# Redesigning a nanobody against 5-methylcytosine-specific restriction enzyme A

The target was 5-methylcytosine-specific restriction enzyme A from Burkholderiaceae: MDKANDDRFTAFLREKAAEAKRDLGYDPRQFIAMLGVDGGFTAVSKLVGGRNPSDGFTKLWEKGRLDLSVEALVLETEWNRFFDEQLLQQAERKLKDAGYRYIRYQSLGNGERLPAETLNRATPEFIWKAVQQFQSGNVHHPFSPSTDYDLILDDGLRLPPKAVFGVALSMALDGEAIEPKHFSGGESFDGIRVPVHQGPTH

The starting nanobody, numbered sequentially like the target, was: QVQLQESGGGLVQAGGSLRLSCAASAALSRFSTVGWYRQAPGKERAAAAAALPGGYTLAADSVKGRFTISRDNAKNTVYLQMNSLKPEDTAVYYCAAYDWDRNPTWYWGQGTQVTVSS

In silico complex, binder last:
């Protein structure tokens, strides 16, 4: 990581440490000291690279805020592009073991469509799980309403096919962020293989 | 559907001990973590102790050295040994288990009351 990016990453980490102090009353003094001496990249590489959860990780786990852990911050943001895969897998293991549902940030390039073999990982099982999440009414996604047709569930609920497919693909890729530009409407239609009905939009 | 059933709560004097049990209707190896959470009156539910894969455990600062979590995989049961109990340990204690692979979600027990008198 070059100096300019390390300075920006360090500032980002200091902001998150301030959030932990403000929200939880937890002042991570040793972490702040590491940032001052080593910089953000080196400090995080040391902490995430450790086999066992740190005291800071454990404190955030206790408070239900593992989203503020360095493991989650690296894994779930654009900053993951600076860390090798082995370190990212270590972060994933620690978060999974502690019961934290992570969503690895995925930078797929501006406008780059995913290859078909990646799209095929949205199996019917994942499509069905995505439909169930929409039925619960608590789904956050970046997809617009359909222009041509909807998926129509047995209870009459109408869902955008792109949103259903995008959520399902994200699940299949261990929570990676999926955006509308990563696939087409035709690919989402072809990829949906569960017993749902599709009909014109209203 | 996983069911978790807590037992072993009750009234105890400060300095005393209790052992909580959590019987699971599925094999404990199914879960990436199993643990104990507690909710005191008027407070948010907070983590107390968890058993992670590989025999590793986590404990809240307020219970370190006093509470020990363990598993018995043959009985599908998780235990919380609580020693040197304090009045601030008074809470409803919930068993919880996280199933990453099948449906990333938490399963929760009904809770057991622990009351520590001064």
């Amino acid at each position: 990581m070059d100096k300019a990016n390390d300075d920006r990453f360090t500032a980002f980490l200091r902001e998150k440490a301030a959030e932990a102090k403000r929200d939880l009353g937890y002042d991570p003094r040793q972490f702040i000291a590491m940032l001052g001496v080593d910089g953000g990249f080196t400090a995080v590489s040391k902490l995430v690279g450790g086999r066992n959860p740190s005291d800071g990780f454990t404190k955030l786990w206790e408070k239900g805020r593992l989203d503020l852990s360095v493991e989650a911050l690296v894994l779930e943001t654009e900053w993951n592009r600076f860390f090798d895969e082995q370190l990212l897998q270590q972060a994933e293991r620690k978060l999974k073991d502690a019961g934290y549902r992570y969503i690895r940030y995925q930078s797929l390039g501006n406008g780059e469509r995913l290859p078909a073999e990646t799209l095929n990982r949205a199996t019917p099982e994942f499509i069905w799980k995505a439909v169930q999440q929409f039925q619960s009414g608590n789904v956050h996604h970046p997809f617009s309403p359909s222009t041509d047709y909807d998926l129509i569930l047995d209870d009459g609920l109408r869902l955008p096919p792109k949103a259903v497919f995008g959520v399902a693909l994200s699940m299949a890729l261990d929570g990676e962020a999926i955006e509308p530009k990563h696939f087409s409407g035709g690919e989402s239609f072809d990829g949906i293989r569960v017993p749902v009905h599709q009909g014109p939009t209203h | 559907q996983v069911q978790l059933q807590e037992s072993g709560g009750g009234l105890v004097q400060a300095g005393g001990s209790l052992r909580l049990s959590c019987a699971a209707s599925a094999a404990l190896s199914r879960f990436s973590t199993v643990g104990w959470y507690r909710q005191a009156p008027g407070k948010e539910r907070a983590a107390a102790a968890a058993a992670l894969p590989g025999g590793y455990t986590l404990a809240a600062d307020s219970v370190k050295g006093r509470f020990t979590i363990s598993r018995d995989n043959a009985k599908n049961t998780v235990y919380l040994q609580m020693n040197s109990l304090k009045p601030e340990d008074t809470a409803v204690y919930y068993c919880a288990a996280y199933d990453w692979d099948r449906n990333p979600t938490w399963y929760w027990g009904q809770g057991t009351q622990v009351t520590v008198s001064s």

All structures and binding effects described here were predicted by computer, not measured in a laboratory.

## Ser32Gly and Pro53Leu

The first mutant changed the binder's Ser32 in CDR1, which lay against target Lys96 and hydrogen-bonded to its backbone, and its Pro53 in CDR2, which touched target Asp97. With both changes, the complex was predicted to form far less readily. No reliable binding pose emerged, and neither change could be singled out as the cause.

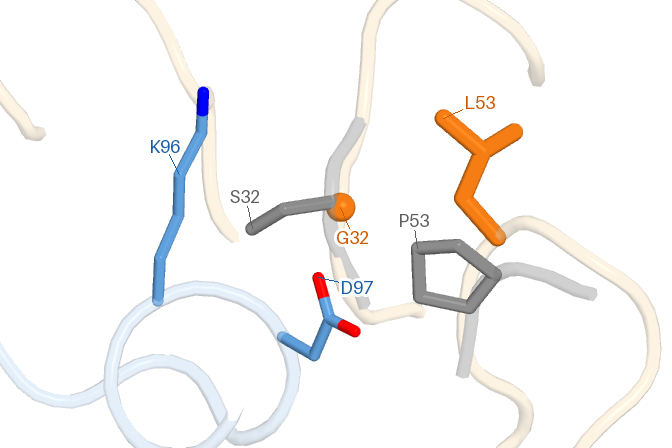
Ser32Gly and Pro53Leu overlaid on the parent pose, with old side chains gray, new ones orange and target Lys96 and Asp97 blue. Only one of the repeated predictions is pictured each time, with dashes for its possible hydrogen bonds; the text goes by what most predictions agree on, which may be fewer bonds.

## Leu52Tyr and Pro53Asn

In CDR2, Leu52 rested on target Asp97 and Ala98, while its neighbor Pro53 also met Asp97. For tyrosine and asparagine in their places, the prediction was greatly weakened binding. The mutant could not be placed with confidence, perhaps because the loop no longer matched this end of a target helix.

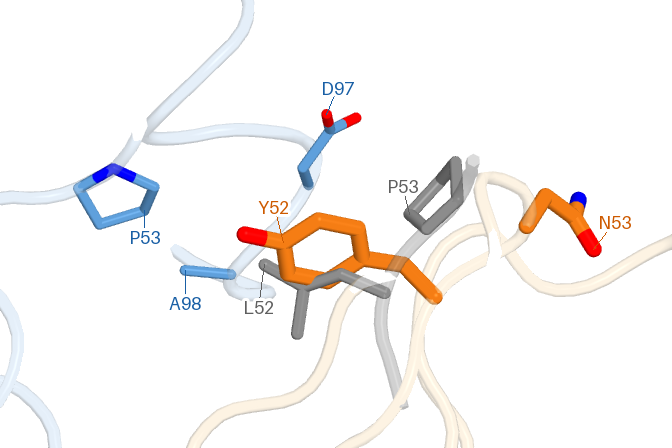
Leu52Tyr and Pro53Asn overlaid on the parent pose, near target Pro53, Asp97 and Ala98.

## Ala50Thr

The methyl group of CDR2's Ala50 sat against target Trp61. The predicted affinity of the threonine mutant came out behind that of the parent sequence. Thr50 still touched Trp61, but binder Leu52 lost contact with target Ala98, suggesting that extra bulk here disturbed the neighboring fit.

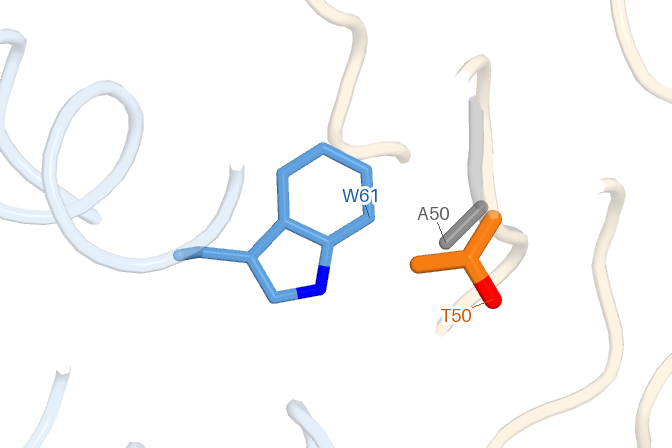
Ala50Thr beside target Trp61.

## Thr33His and Leu58Thr

Thr33 in CDR1 only grazed target Asp97, Ala98 and Gly99, whereas Leu58 in CDR2 nestled against target Pro53, Thr58 and Trp61. On this prediction, histidine and threonine there made binding much weaker. No convincing pose was found. Crowding at position 33, lost hydrophobic packing at 58, or both could have been responsible.

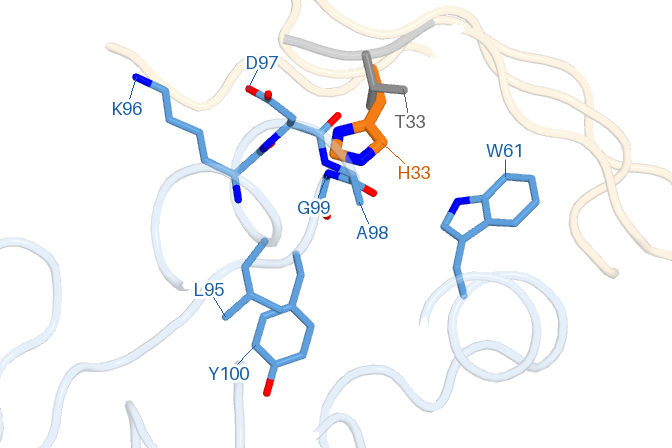
Thr33His overlaid on the parent pose, near target Trp61 and Leu95 through Tyr100.

## Asn103Gly

Asn103 in CDR3 had no consistent contact with the target. When it became glycine, the complex was predicted to form more readily, and this mutant became the parent sequence. Gly103 merely brushed target Gln133, too little to explain the gain. Glycine allows unusual backbone angles, so it may have helped the loop settle.

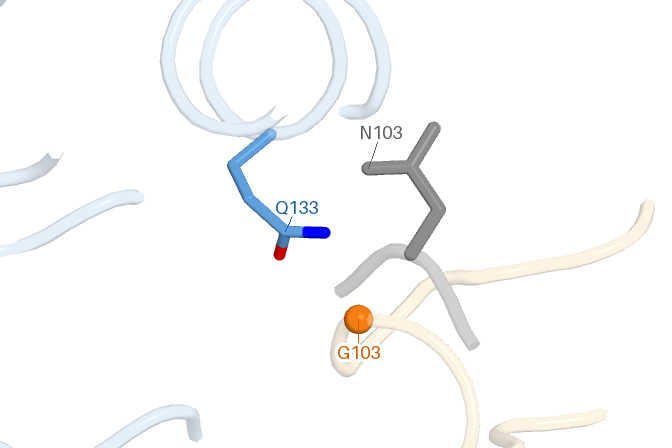
Asn103Gly with target Gln133.

## Tyr56Thr and Pro104Gly

Tyr56 in CDR2 lay against target Asn52 and Pro53, hydrogen-bonding to the latter's backbone, and Pro104 in CDR3 leaned on target Arg101. The computed verdict on changing both was improved binding, so the pair joined Asn103Gly in the parent sequence.

Thr56 kept only the packing against target Pro53, and Gly104 hardly reached Arg101. However, binder Trp100 gained packing and a backbone hydrogen bond with that arginine. A more flexible CDR3 might have allowed this, though neither change was tested alone.

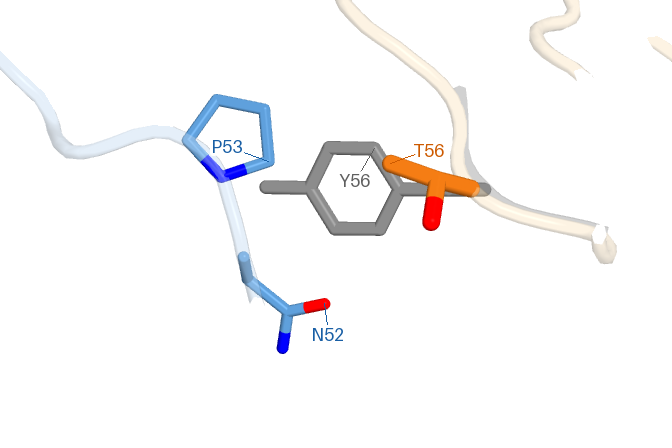
Tyr56Thr beside target Asn52 and Pro53.

## Leu58Thr

Binder Leu58, still against target Pro53, Thr58 and Trp61, was next changed to threonine on its own. The predicted affinity fell far behind the parent sequence's, with no trustworthy pose. A shorter, polar side chain probably could not cover this largely hydrophobic patch.

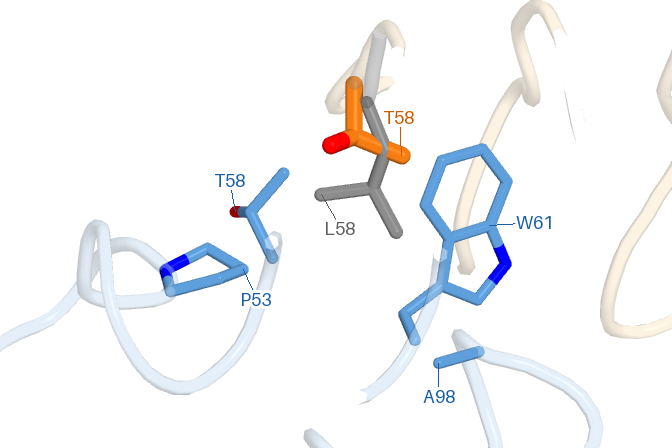
Leu58Thr overlaid on the parent pose, near target Pro53, Thr58, Trp61 and Ala98.

## Thr33Asp and Gly103Phe

In the parent sequence, Thr33 now rested on target Ala98, and Gly103 skimmed target Arg101. Aspartate and phenylalanine in their places made predicted binding much weaker. Asp33 stayed against Ala98 and Phe103 made a backbone hydrogen bond to Arg101, but binder Ser32 lost its packing with target Lys96. A charge beside nonpolar alanine, or the loss of glycine's flexibility, may have been costly.

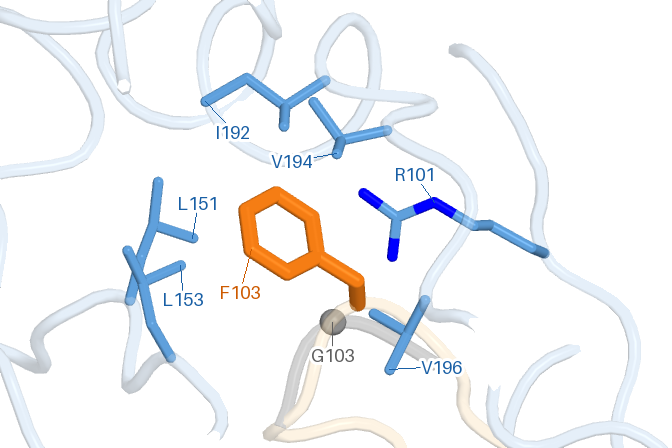
Gly103Phe, with the parent overlaid on the new pose, near target Arg101, Leu151, Leu153, Ile192, Val194 and Val196.

## Leu58Val

Valine replaced the binder leucine that touched target Pro53, Thr58 and Trp61. The complex was expected to form much less readily, and its pose was uncertain. Since valine is also nonpolar, hydrophobicity alone seemed insufficient: leucine's reach and shape probably mattered too.

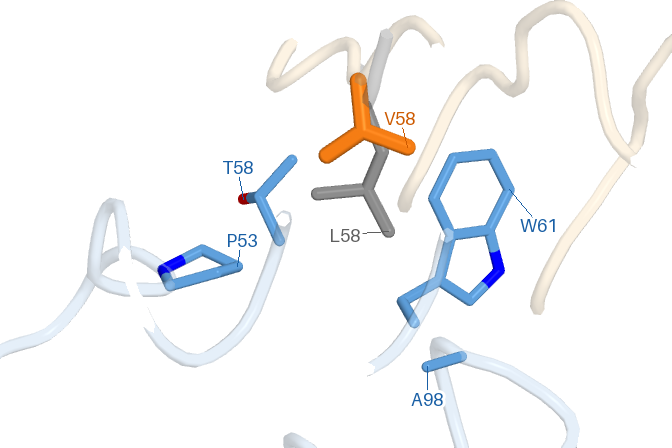
Leu58Val with target Pro53, Thr58, Trp61 and Ala98.

## Ala50Arg

Binder Ala50, which faced target Trp61, became arginine. The prediction was sharply weakened binding relative to the parent sequence, and no dependable pose emerged. Arginine can stack on tryptophan, but this spot likely lacked room for a long, charged side chain.

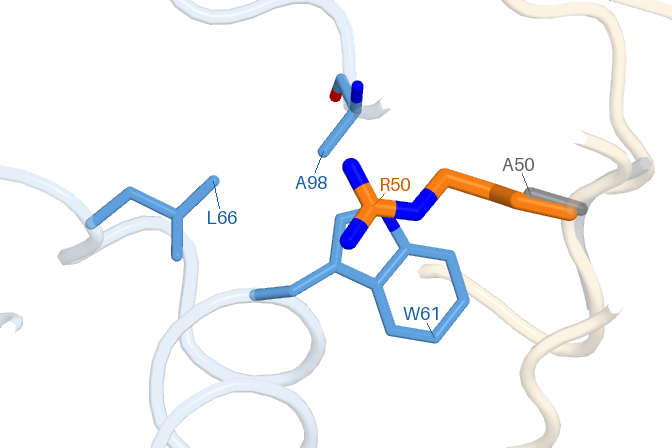
Ala50Arg overlaid on the parent pose, near target Trp61, Leu66 and Ala98.

## Leu58Pro and Gly104Ala

This mutant changed binder Leu58, on the patch around target Trp61, and Gly104, which lightly touched target Arg101. Its computed affinity came out far behind the parent sequence's, and its position on the target was unresolved. Proline could have removed packing and distorted the backbone, although the alanine may also have contributed.

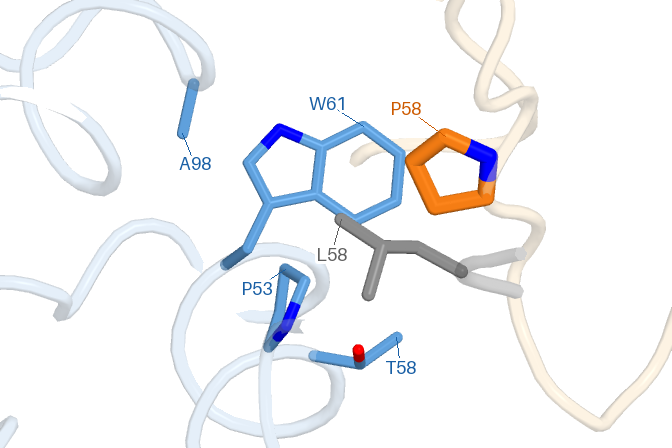
Leu58Pro with target Pro53, Thr58, Trp61 and Ala98.

## Pro53Tyr

The binder's Pro53 sat against target Asp97. On this prediction, a tyrosine there made binding far weaker. Despite its size, Tyr53 scarcely reached Asp97, suggesting that proline's compact ring and constrained backbone suited this part of CDR2.

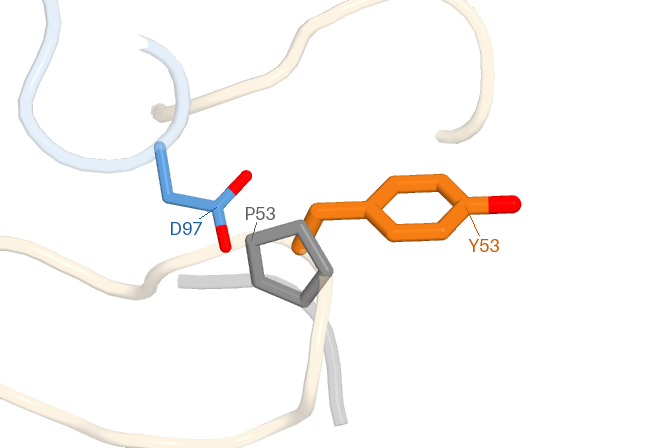
Pro53Tyr near target Asp97, with the parent overlaid on the new pose.

## Pro53Thr and Leu58Ile

Binder Pro53 touched target Asp97, and binder Leu58 spanned target Pro53, Thr58 and Trp61. With threonine and isoleucine substituted, the complex was predicted to form far less readily.

Thr53 hydrogen-bonded to Asp97, but Ile58 retained only Trp61. Binder Thr56 left target Pro53, and the framework's Asp61 lost its salt bridge to target Lys59 and its backbone hydrogen bond to target Glu62. Together, the changes apparently loosened this side of the interface.

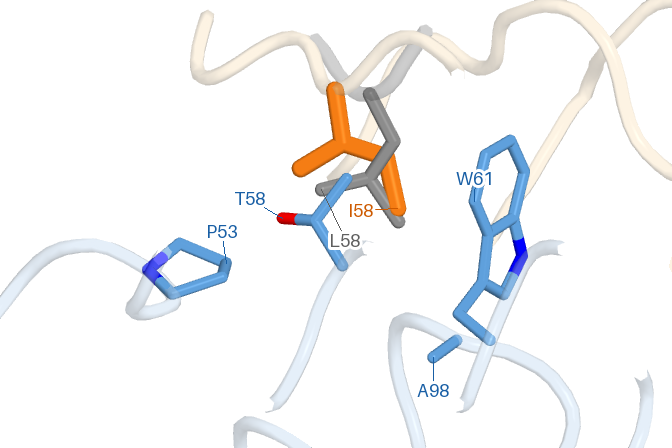
Leu58Ile with target Pro53, Thr58, Trp61 and Ala98.

## Tyr98Asp

Tyr98 in CDR3 lay over target Gly99. For aspartate here, the computed verdict was weakened binding. Asp98 kept that contact and formed a salt bridge with target Arg101. Meanwhile, binder Trp100 picked up target Tyr100 but lost its backbone hydrogen bond to Arg101. The new charge pair seemingly did not repay the loss of that bond and the aromatic ring.

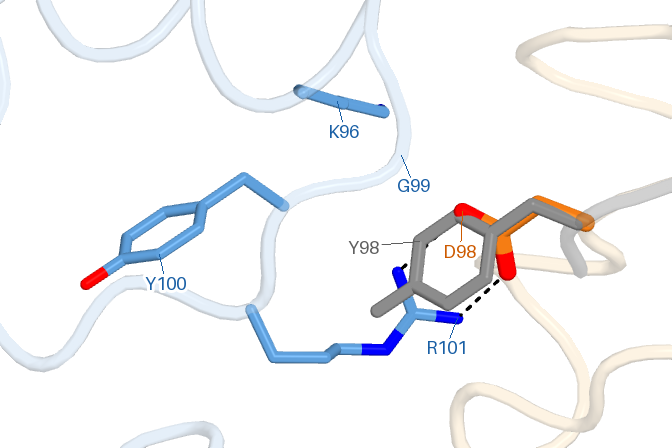
Tyr98Asp with target Lys96, Gly99, Tyr100 and Arg101.

## Ser32Leu and Leu52Phe

Binder Ser32 hydrogen-bonded to the backbone of target Lys96, and binder Leu52 covered target Asp97 and Ala98. With both enlarged, predicted affinity trailed the parent sequence's by a wide margin.

Both new residues kept their packing partners, and binder Thr33 gained a hydrogen bond to Asp97's backbone, but leucine could not replace serine's bond. In CDR3, Trp100 lost its hold on target Arg101, and Trp106 its packing against target Gly99. The added bulk may have shifted the binder.

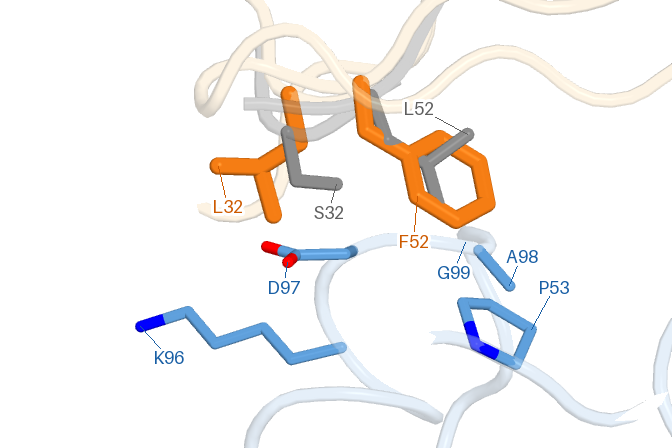
Leu52Phe and Ser32Leu with target Pro53 and Lys96 through Gly99.

## Ala50Phe

Phenylalanine replaced binder Ala50 next to target Trp61. In the model, this made binding much weaker. Phe50 reached both Trp61 and target Ala98, and binder Thr33 and Gly103 gained hydrogen bonds. Yet binder Ser32 and Trp100 lost theirs, and Thr56 came away from target Pro53. As with threonine and arginine, the likely problem was size.

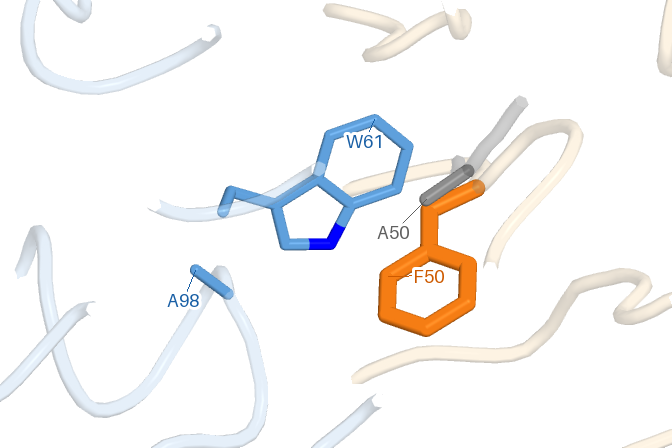
Ala50Phe beside target Trp61 and Ala98.

## Ser32His and Leu58Phe

These changes replaced the binder serine bonded to target Lys96 and the leucine lying across target Pro53, Thr58 and Trp61. The complex was predicted to form much less readily.

His32 touched Lys96 without the hydrogen bond, while Phe58 met target Pro53, Phe57, Trp61 and Ala98. Binder Thr33, Ala47 and Trp106 gained hydrogen bonds to the target backbone, but Thr56 lost target Pro53 and Trp100 lost its bond to target Arg101. The rings may have created new contacts at the expense of better ones.

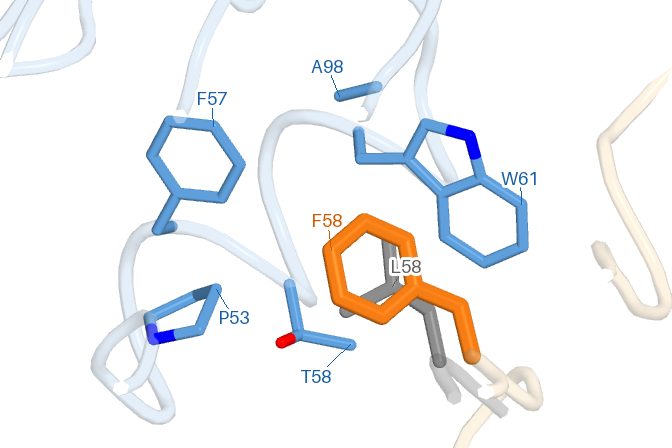
Leu58Phe with target Pro53, Phe57, Thr58, Trp61 and Ala98.

## The resulting design

The best design carried Tyr56Thr, Asn103Gly and Pro104Gly. It was predicted to bind far better than the starting nanobody, with a confidently modelled interface.

Its sequence was: QVQLQESGGGLVQAGGSLRLSCAASAALSRFSTVGWYRQAPGKERAAAAAALPGGTTLAADSVKGRFTISRDNAKNTVYLQMNSLKPEDTAVYYCAAYDWDRGGTWYWGQGTQVTVSS

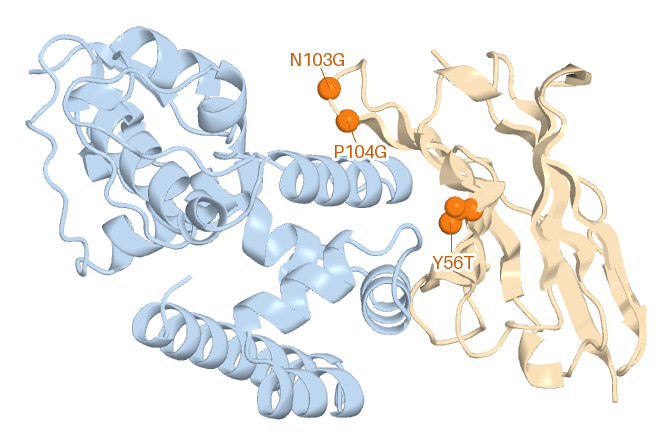
The final complex, with the target pale blue, the binder pale orange and the changes Tyr56Thr, Asn103Gly and Pro104Gly as orange spheres.

## What this target wanted from a binder

Around target Trp61, the predictions favored a tiny alanine at binder position 50 and a hydrophobic leucine at 58. The framework's Ala47, Ala60 and Asp61 extended this surface to target Glu62, with Asp61 supplying a negative charge for target Lys59.

Along target Lys96 to Ala98, they favored a small hydrogen-bonding Ser32, an uncharged Thr33, an aliphatic Leu52 and a rigid Pro53, although only the proline was changed alone. The aromatic Tyr98, Trp100 and Trp106 of CDR3 covered the target loop from Gly99 to Tyr102. The gains came from smaller residues: glycine at binder position 103, and glycine at 104 together with threonine at 56.

The predictions argued against enlarging binder Ala50, shortening or reshaping Leu58, replacing Pro53, or trading Tyr98's ring for a negative charge. New contacts were no guarantee of better predicted binding, particularly when they came with the loss of the hydrogen bonds to target Lys96 or Arg101.